Side-chain replacements in a nanobody against a bacterial histidine kinase

A glutamate projects from a helix of the target, a histidine kinase from the Terrabacteria group, and meets both side chains and backbone of the nanobody's CDR3 loop. Around it lies a largely helical surface rich in acidic residues and arginines. Every structure and binding outcome here is computed, so each is at best a reasonable guess and none is a measurement.

Target sequence, possibly a single domain: MAGYSVPTRETDPVHTVRTVGRLAQMVLELRDEYVRDPRPDTLDQIIRRLDEINRLSLELKRRQELDAEGADESETSDDEN

Starting nanobody: QVQLQESGGGLVQPGGSLRLSCAASGFTFEDSNMYWVRQAPEKGLEWVSTIVAEDGLTYYKDSVKGRFTVSRDNAKNTLYLQMNSLKPEDAAQYYCAKENPGSNTLYRGSVSRGQGTQVTVSS

This is the structural model for those sequences.
């Protein structure tokens, strides 16, 4: 990973959504394994992948909030009459 | 190439102990979850133990919990299985295993494992 102080592909919403997709696919594979053989390590791996999806979801939600704040600032100028 | 080589098997009496080793090369060992699996005659591959790379947490099949201990030495790229209080039902060919990149399942994706080492428990 390069570009510590500069936006990278990892902060791009499209990249984040792709990562969520890969994690979801891993969860589906782990689900099949768990149903076949309910092992505690498989359950742990499912939980870890879901926790990572949740973290990325919160990141996406924060980006939506920032975009909405930017739009609100653009539209607040009509209040002053 | 990924290479895994198990050793340390042998013949022991019930109640005895063995320590298995797995020498690993060809991948970043310290980043990989590692597994012990075993196969007895006419049985499929059976999961025994897991050690998680991220935090070193360990997991065991219920029938071996408290008797077996998995550990790793990242400096030596070596996985271990300490087997105590061995029972006749533990007799099997033991393999260490690693899932290939892009898969974290033992059953769906291809797994890398060695030739195995035989554990025999007899009175």
């Amino acid at each position: 990973m390069a570009g510590y102080s500069v936006p990278t592909r990892e902060t791009d919403p499209v990249h984040t959504v792709r990562t969520v997709g890969r994690l979801a696919q891993m969860v589906l594979e782990l689900r099949d394994e768990y149903v076949r053989d309910p092992r505690p390590d498989t359950l742990d791996q499912i939980i870890r992948r879901l926790d990572e999806i949740n973290r990325l979801s919160l990141e996406l939600k924060r980006r939506q909030e920032l975009d909405a704040e930017g739009a609100d600032e653009s539209e607040t100028s009509d209040d002053e009459n | 190439q990924v290479q895994l080589q198990e050793s340390g098997g042998g013949l022991v009496q019930p109640g005895g102990s063995l320590r298995l080793s797995c020498a690993a090369s060809g991948f970043t060992f310290e980043d990989s979850n590692m597994y012990w699996v075993r196969q007895a005659p006419e049985k499929g591959l059976e999961w025994v133990s897991t050690i998680v790379a991220e935090d070193g947490l360990t997991y065991y099949k219920d029938s071996v919990k408290g008797r077996f201990t998995v550990s790793r030495d990242n400096a030596k790229n070596t996985l271990y299985l300490q087997m105590n209080s061995l029972k006749p039902e533990d007799a099997a060919q033991y393999y260490c295993a690693k899932e290939n990149p892009g898969s974290n399942t033992l059953y769906r994706g291809s797994v890398s494992r060695g030739q195995g080492t035989q554990v025999t428990v007899s009175s």

Residues are numbered sequentially along each chain, with no antibody scheme, which makes that glutamate E33. Each design is made from, and compared with, the best so far, called the template.

Where does the design with T50Y and T105Y land relative to the template?

Result: Below it, by prediction. In the template, T50 in CDR2 hydrogen-bonds to target D41, and T105 in CDR3 rests against target E29 and E33. With tyrosines there, the binder cannot be placed reliably. The rings may be too bulky, though either replacement could be responsible.

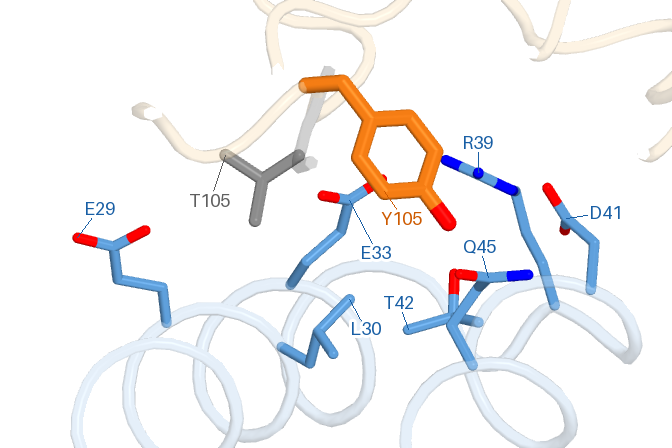
T105Y is overlaid on the template's pose near target E29, L30 and E33, with the old side chain gray, the new one orange and target residues blue. Only one of the repeated predictions is pictured each time, with dashes for its possible hydrogen bonds; the description keeps to bonds found in a majority of the models.

Does the design with N33L and L106Y bind more tightly than the template?

Result: No, predicted binding is weaker. Binder N33 in CDR1 grazes target Q45, while L106 in CDR3 lies against target R39 and hydrogen-bonds through its backbone to target E33. Tyrosine could keep a backbone bond in principle, but the new pose is uncertain and the cause unresolved.

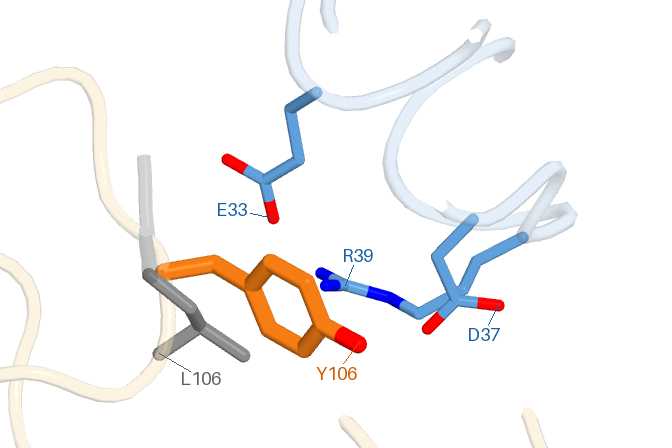
L106Y is overlaid on the template's pose beside target E33, D37 and R39.

Do Y59L and T105H strengthen binding?

Result: No, modelled binding weakens. Y59 in CDR2 covers target P40, D41 and D44 and hydrogen-bonds to D44. Leucine has neither a ring nor a side-chain donor, and histidine adds bulk at binder position 105. Either might hurt, and no dependable pose separates them.

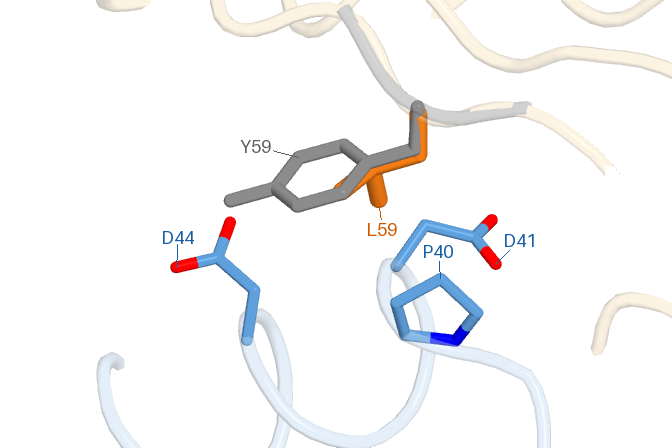
Y59L is overlaid on the template's pose beside target P40, D41 and D44.

Do Y59N and E99M make the nanobody bind better?

Result: No, it is predicted to bind worse. E99 in CDR3 has no consistent target contact, so suspicion falls on losing the Y59 ring, whose surface asparagine cannot match. The design has no settled pose, however, and E99M could act indirectly on the loop.

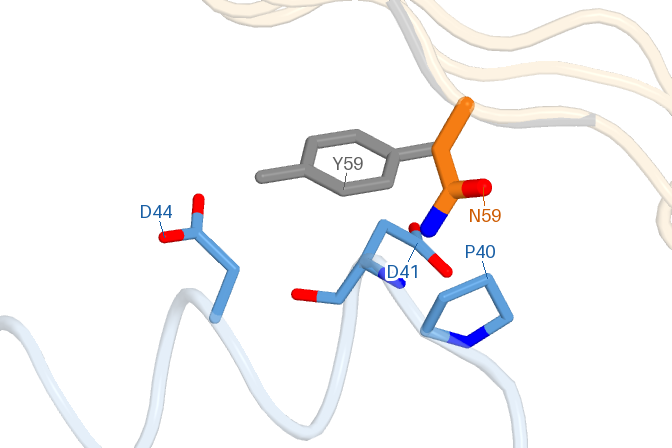
Y59N is overlaid on the template's pose beside target P40, D41 and D44.

What is the likely effect of N33I with R108S?

Result: A predicted loss in binding. R108 in CDR3 forms a salt bridge with target D32 but also sits near the like charge of target R36. Serine removes both attraction and repulsion, while isoleucine puts a nonpolar group by target Q45. Without a reliable pose, neither replacement can be singled out.

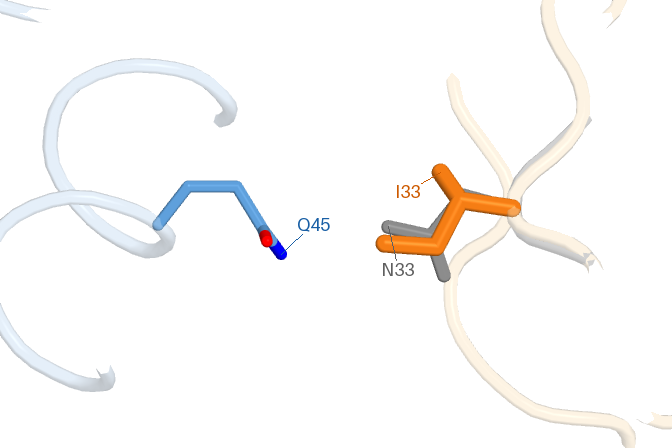
N33I is overlaid on the template's pose beside target Q45.

Is Y59W a good or bad idea for binding?

Result: A good one, as predicted affinity rises, and this design becomes the template. Tryptophan keeps the packing against target P40, D41 and D44 and the hydrogen bond to D44. Elsewhere in CDR2, E54 gains a salt bridge with target R49. The broader ring may cover the patch better, although its own contact partners are unchanged.

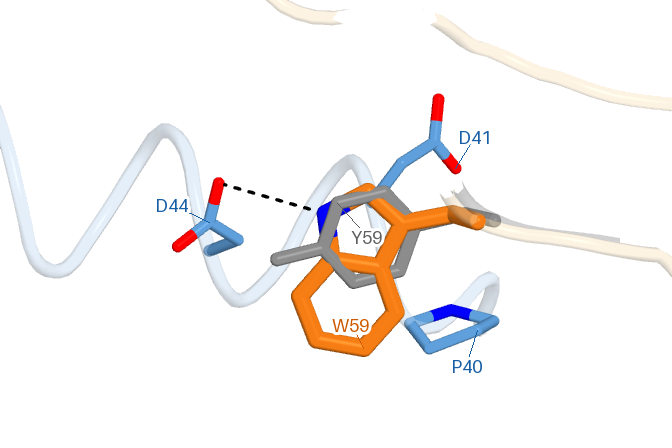
Y59W is shown with target P40, D41 and D44.

Where does the design with N33F and E54W land relative to the template?

Result: Far below it in the prediction. In this template, binder N33 hydrogen-bonds to target Q45, and E54 pairs with target R48 and R49. Large aromatics give up both the amide and the negative charge, plausibly a poor trade on so polar a surface. No trustworthy pose emerges.

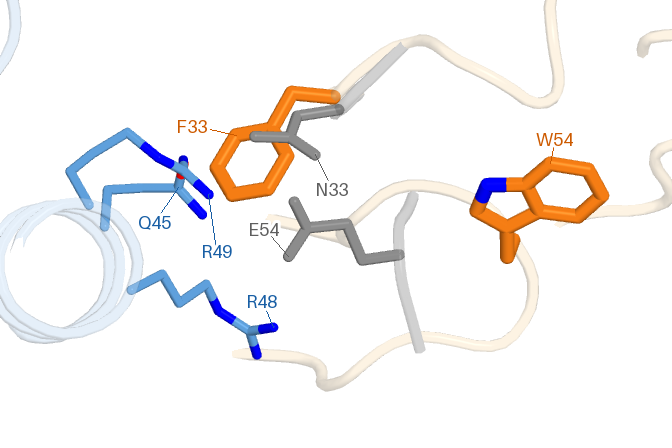
E54W and N33F are overlaid on the template's pose near target Q45, R48 and R49.

Does the design with D55L and R108K bind more tightly than the template?

Result: No, computed binding is much weaker. D55 in CDR2 forms a salt bridge with target R48, as R108 does with target D32. Leucine erases a charge, whereas lysine keeps one with a different reach. D55L is chemically the harsher change, but the new placement is uncertain and neither is tested alone.

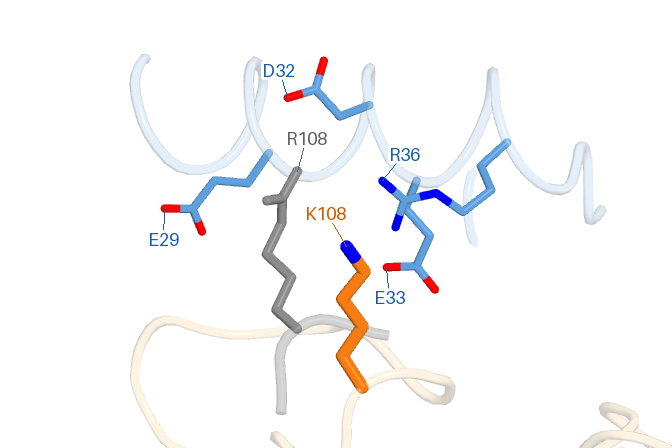
R108K is overlaid on the template's pose near target E29, D32, E33 and R36.

Does V52I strengthen binding?

Result: No, predicted binding falls sharply. V52 in CDR2 only brushes target D44, Q45 and R48, and isoleucine adds just one carbon, yet the binder no longer docks convincingly. The contacts do not explain so large a loss.

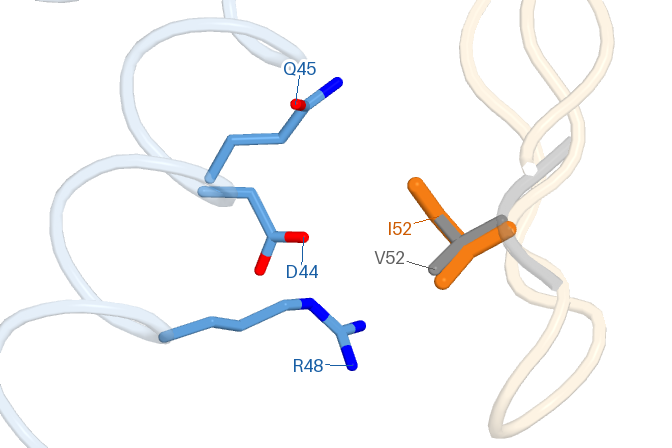
V52I is shown with target D44, Q45 and R48.

Do E54D and R108F make the nanobody bind better?

Result: No, it is expected to bind far worse. Aspartate keeps the charge of E54 but may fall short of target R48 and R49. Phenylalanine cannot replace the salt bridge to target D32. Both explanations are inferences, since the pose is unresolved.

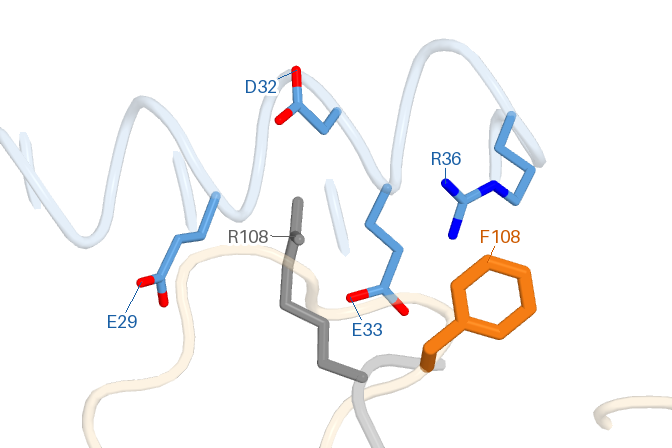
R108F is overlaid on the template's pose near target E29, D32, E33 and R36.

What is the likely effect of Y107S?

Result: A loss in modelled binding. Y107 in CDR3 lies against target E33 and D37 and hydrogen-bonds to D37. Serine merely skims target R36, and the bridge from binder E54 to target R49 also disappears. A hydroxyl alone seems insufficient without the ring that supplies reach and packing.

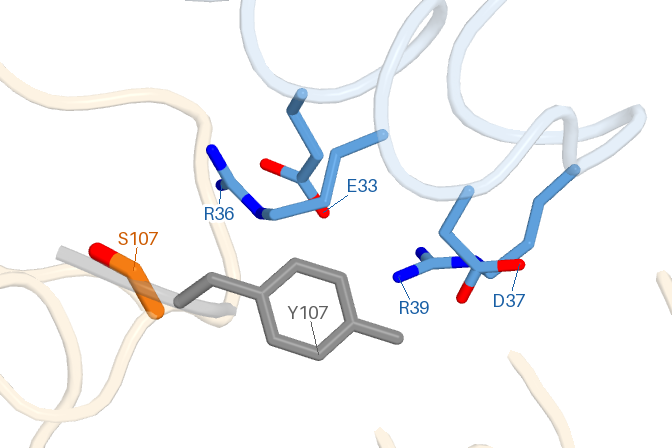
Y107S is shown with target E33, R36, D37 and R39.

Is N33L with T105S a good or bad idea for binding?

Result: A bad one, as predicted affinity drops steeply. Leucine cannot make the side-chain hydrogen bond to target Q45, and serine trims a methyl from a residue touching target E29 and E33. There is no firm pose to inspect. Every design with a hydrophobic residue at binder position 33 has lost ground, but each carries a second replacement.

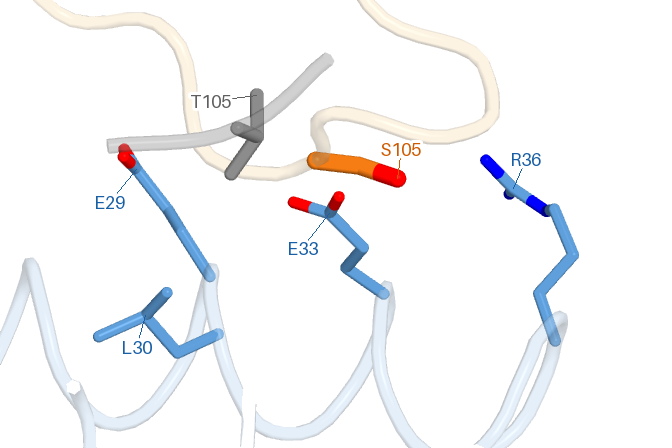
T105S is overlaid on the template's pose near target E29, L30, E33 and R36.

Where does the N104A design land relative to the template?

Result: On par in the prediction, so the template stays. Alanine at this CDR3 position meets target L30 as asparagine does, suggesting that the amide is dispensable. Binder E54 loses its bridge to target R49, and T105 its packing against target E29, with no evident net cost.

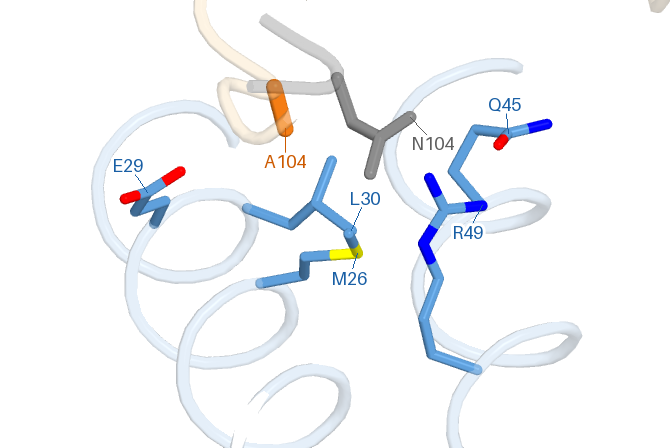
N104A is shown with target M26, E29 and L30.

Does the design with N104A and T105G bind more tightly than the template?

Result: Yes, predicted binding is tighter, and both replacements join W59 in the template. A104 now nestles against the nonpolar target residues M26 and L30, and its backbone hydrogen-bonds to target E29. G105 gives up threonine's packing and only grazes target L30 and E33. Binder R108 gains packing against target D32, while framework W47 loses target P40 and E54 loses target R49.

Because N104A alone is neutral, the gain points to glycine, at least in alanine's company. Its small size and backbone freedom may let the loop settle closer to the helix.

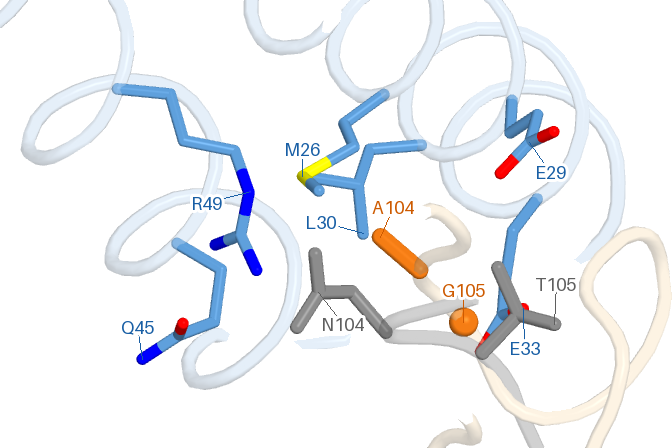
N104A and T105G are shown with target M26, E29, L30 and E33.

Does V52I strengthen binding in this template?

Result: No, computed binding stays about the same, and valine is kept. Isoleucine turns light touches into packing against target Q45 and R48, without benefit. The same replacement is very costly before the CDR3 changes, so its effect appears to depend on the rest of the interface.

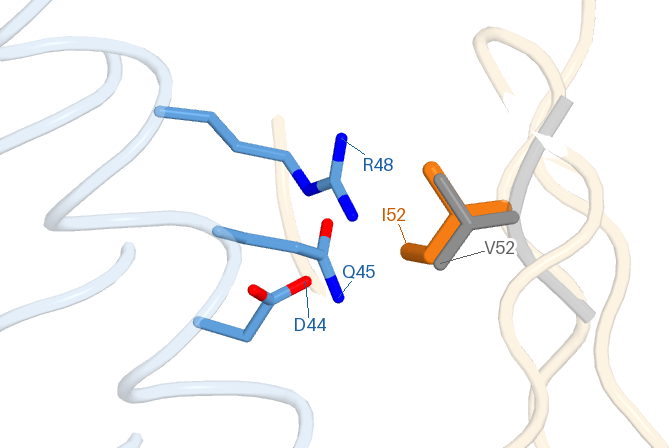
V52I is shown with target D44, Q45 and R48.

Do W59Y and R108S make the nanobody bind better?

Result: Yes, predicted binding goes up, and both enter the template. Tyrosine covers target P40, D41 and D44 and restores the hydrogen bond to D44, which W59 lacks in the preceding template. S108 gives up the salt bridge to target D32 but fits against target E29 and E33. It hydrogen-bonds to the backbone of both, and bonds further to E33 through its own backbone and side chain.

A short polar residue may allow a closer approach than arginine does. Still, neither replacement is isolated, and R108S also appears in a losing design, alongside N33I and the original 104 and 105 residues.

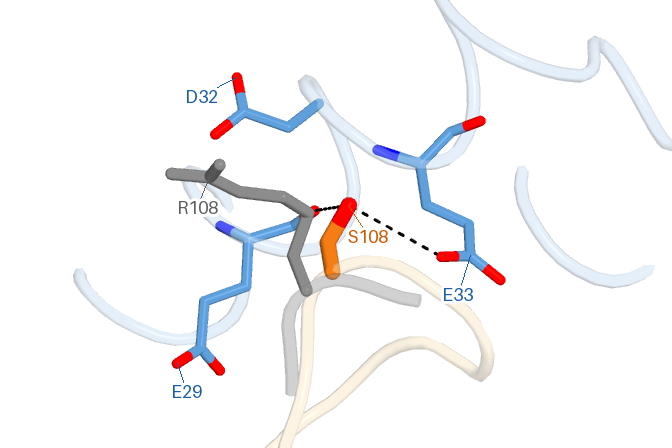
R108S is shown with target E29, D32 and E33.

What is the likely effect of L57K?

Result: No real change is predicted, so leucine stays. Either side chain at this CDR2 position makes only glancing contact with target D44 and R48. Lysine forms no salt bridge with D44, consistent with a position at the margin of the interface.

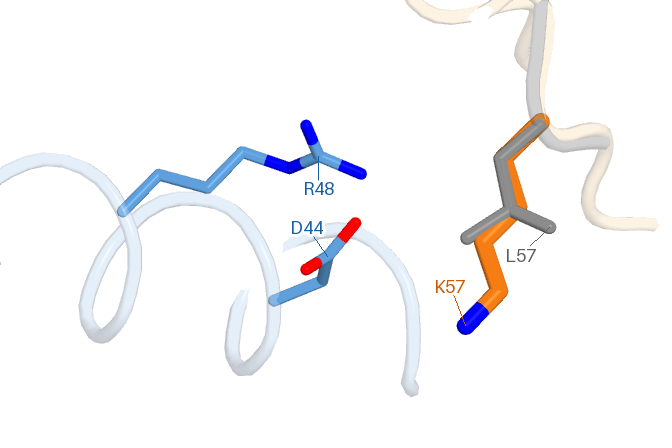
L57K is shown with target D44 and R48.

With Y59 and S108 in place, is V52I a good or bad idea for binding?

Result: Neither, as modelled binding holds steady, and the template keeps valine. Isoleucine again presses against target Q45 and R48, and binder Y35 gains a hydrogen bond to Q45. Added contacts do not necessarily make a better design.

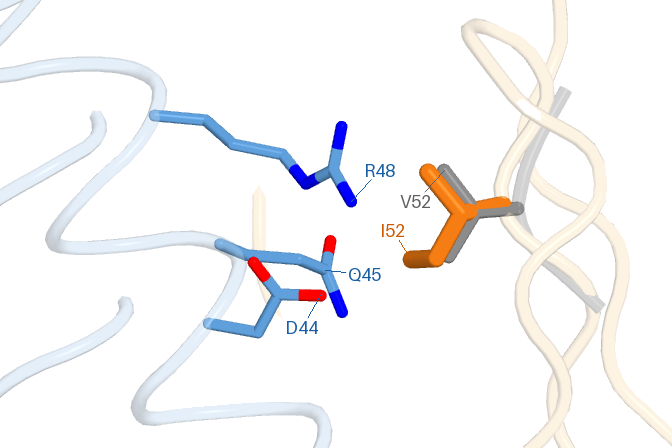
V52I is shown with target D44, Q45 and R48.

Where does the design with Y35E and G102K land relative to the template?

Result: Far below it, by prediction. Y35 in CDR1 lightly touches target R39 and D41, and G102 in CDR3 skirts target M26 and E29. Glutamate might be repelled by D41, and lysine might crowd the helix or distort the loop. With no credible pose, both remain conjecture.

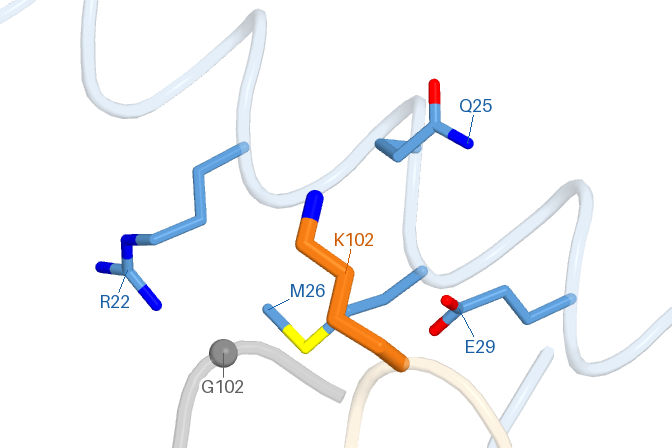
G102K is overlaid on the template's pose near target R22, Q25, M26 and E29.

The best design overall differs from the start by N104A, T105G and R108S, with position 59 back at tyrosine. It ranks far above the start in predicted binding, and its interface is modelled with moderate confidence.

Final nanobody: QVQLQESGGGLVQPGGSLRLSCAASGFTFEDSNMYWVRQAPEKGLEWVSTIVAEDGLTYYKDSVKGRFTVSRDNAKNTLYLQMNSLKPEDAAQYYCAKENPGSAGLYSGSVSRGQGTQVTVSS

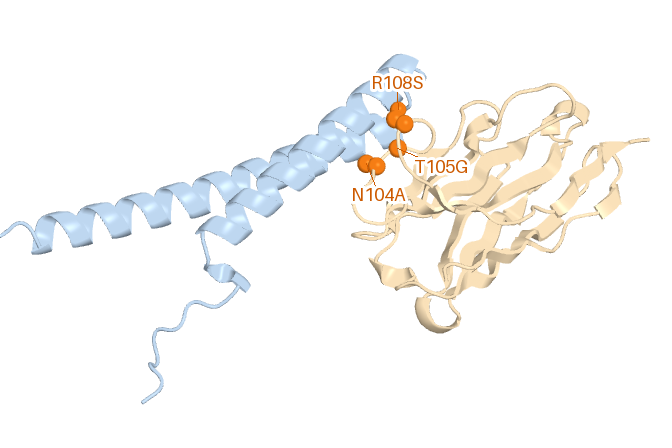
The whole final complex is shown with the target pale blue, the binder pale orange and the side chains that differ from the start as orange spheres.

The predictions favor a CDR3 with small side chains at 104, 105 and 108: alanine against target M26 and L30, glycine beside it, and serine bonding to target E29 and E33. The backbones of binder residues 106 to 108 hold target E33. Position 107 does better with tyrosine than serine, and its ring lies across target E33, R36 and D37.

In CDR2, they favor an aromatic hydrogen-bond donor at 59, tyrosine or tryptophan, over target P40, D41 and D44, with binder T50 and framework W47 also meeting D41. The best design keeps acidic E54 and D55 facing target R48, and CDR1's polar N33 facing target Q45, though support for positions 33, 50, 54 and 55 comes from contacts and paired replacements. Lysine at 57 and isoleucine at 52 bring no predicted gain, and the latter can be costly. On the same paired evidence, the predictions discourage hydrophobic residues at binder positions 33, 54 and 55, rings at 50, 105 and 106, loss of the ring at 59, and new charges at 35 and 102 together.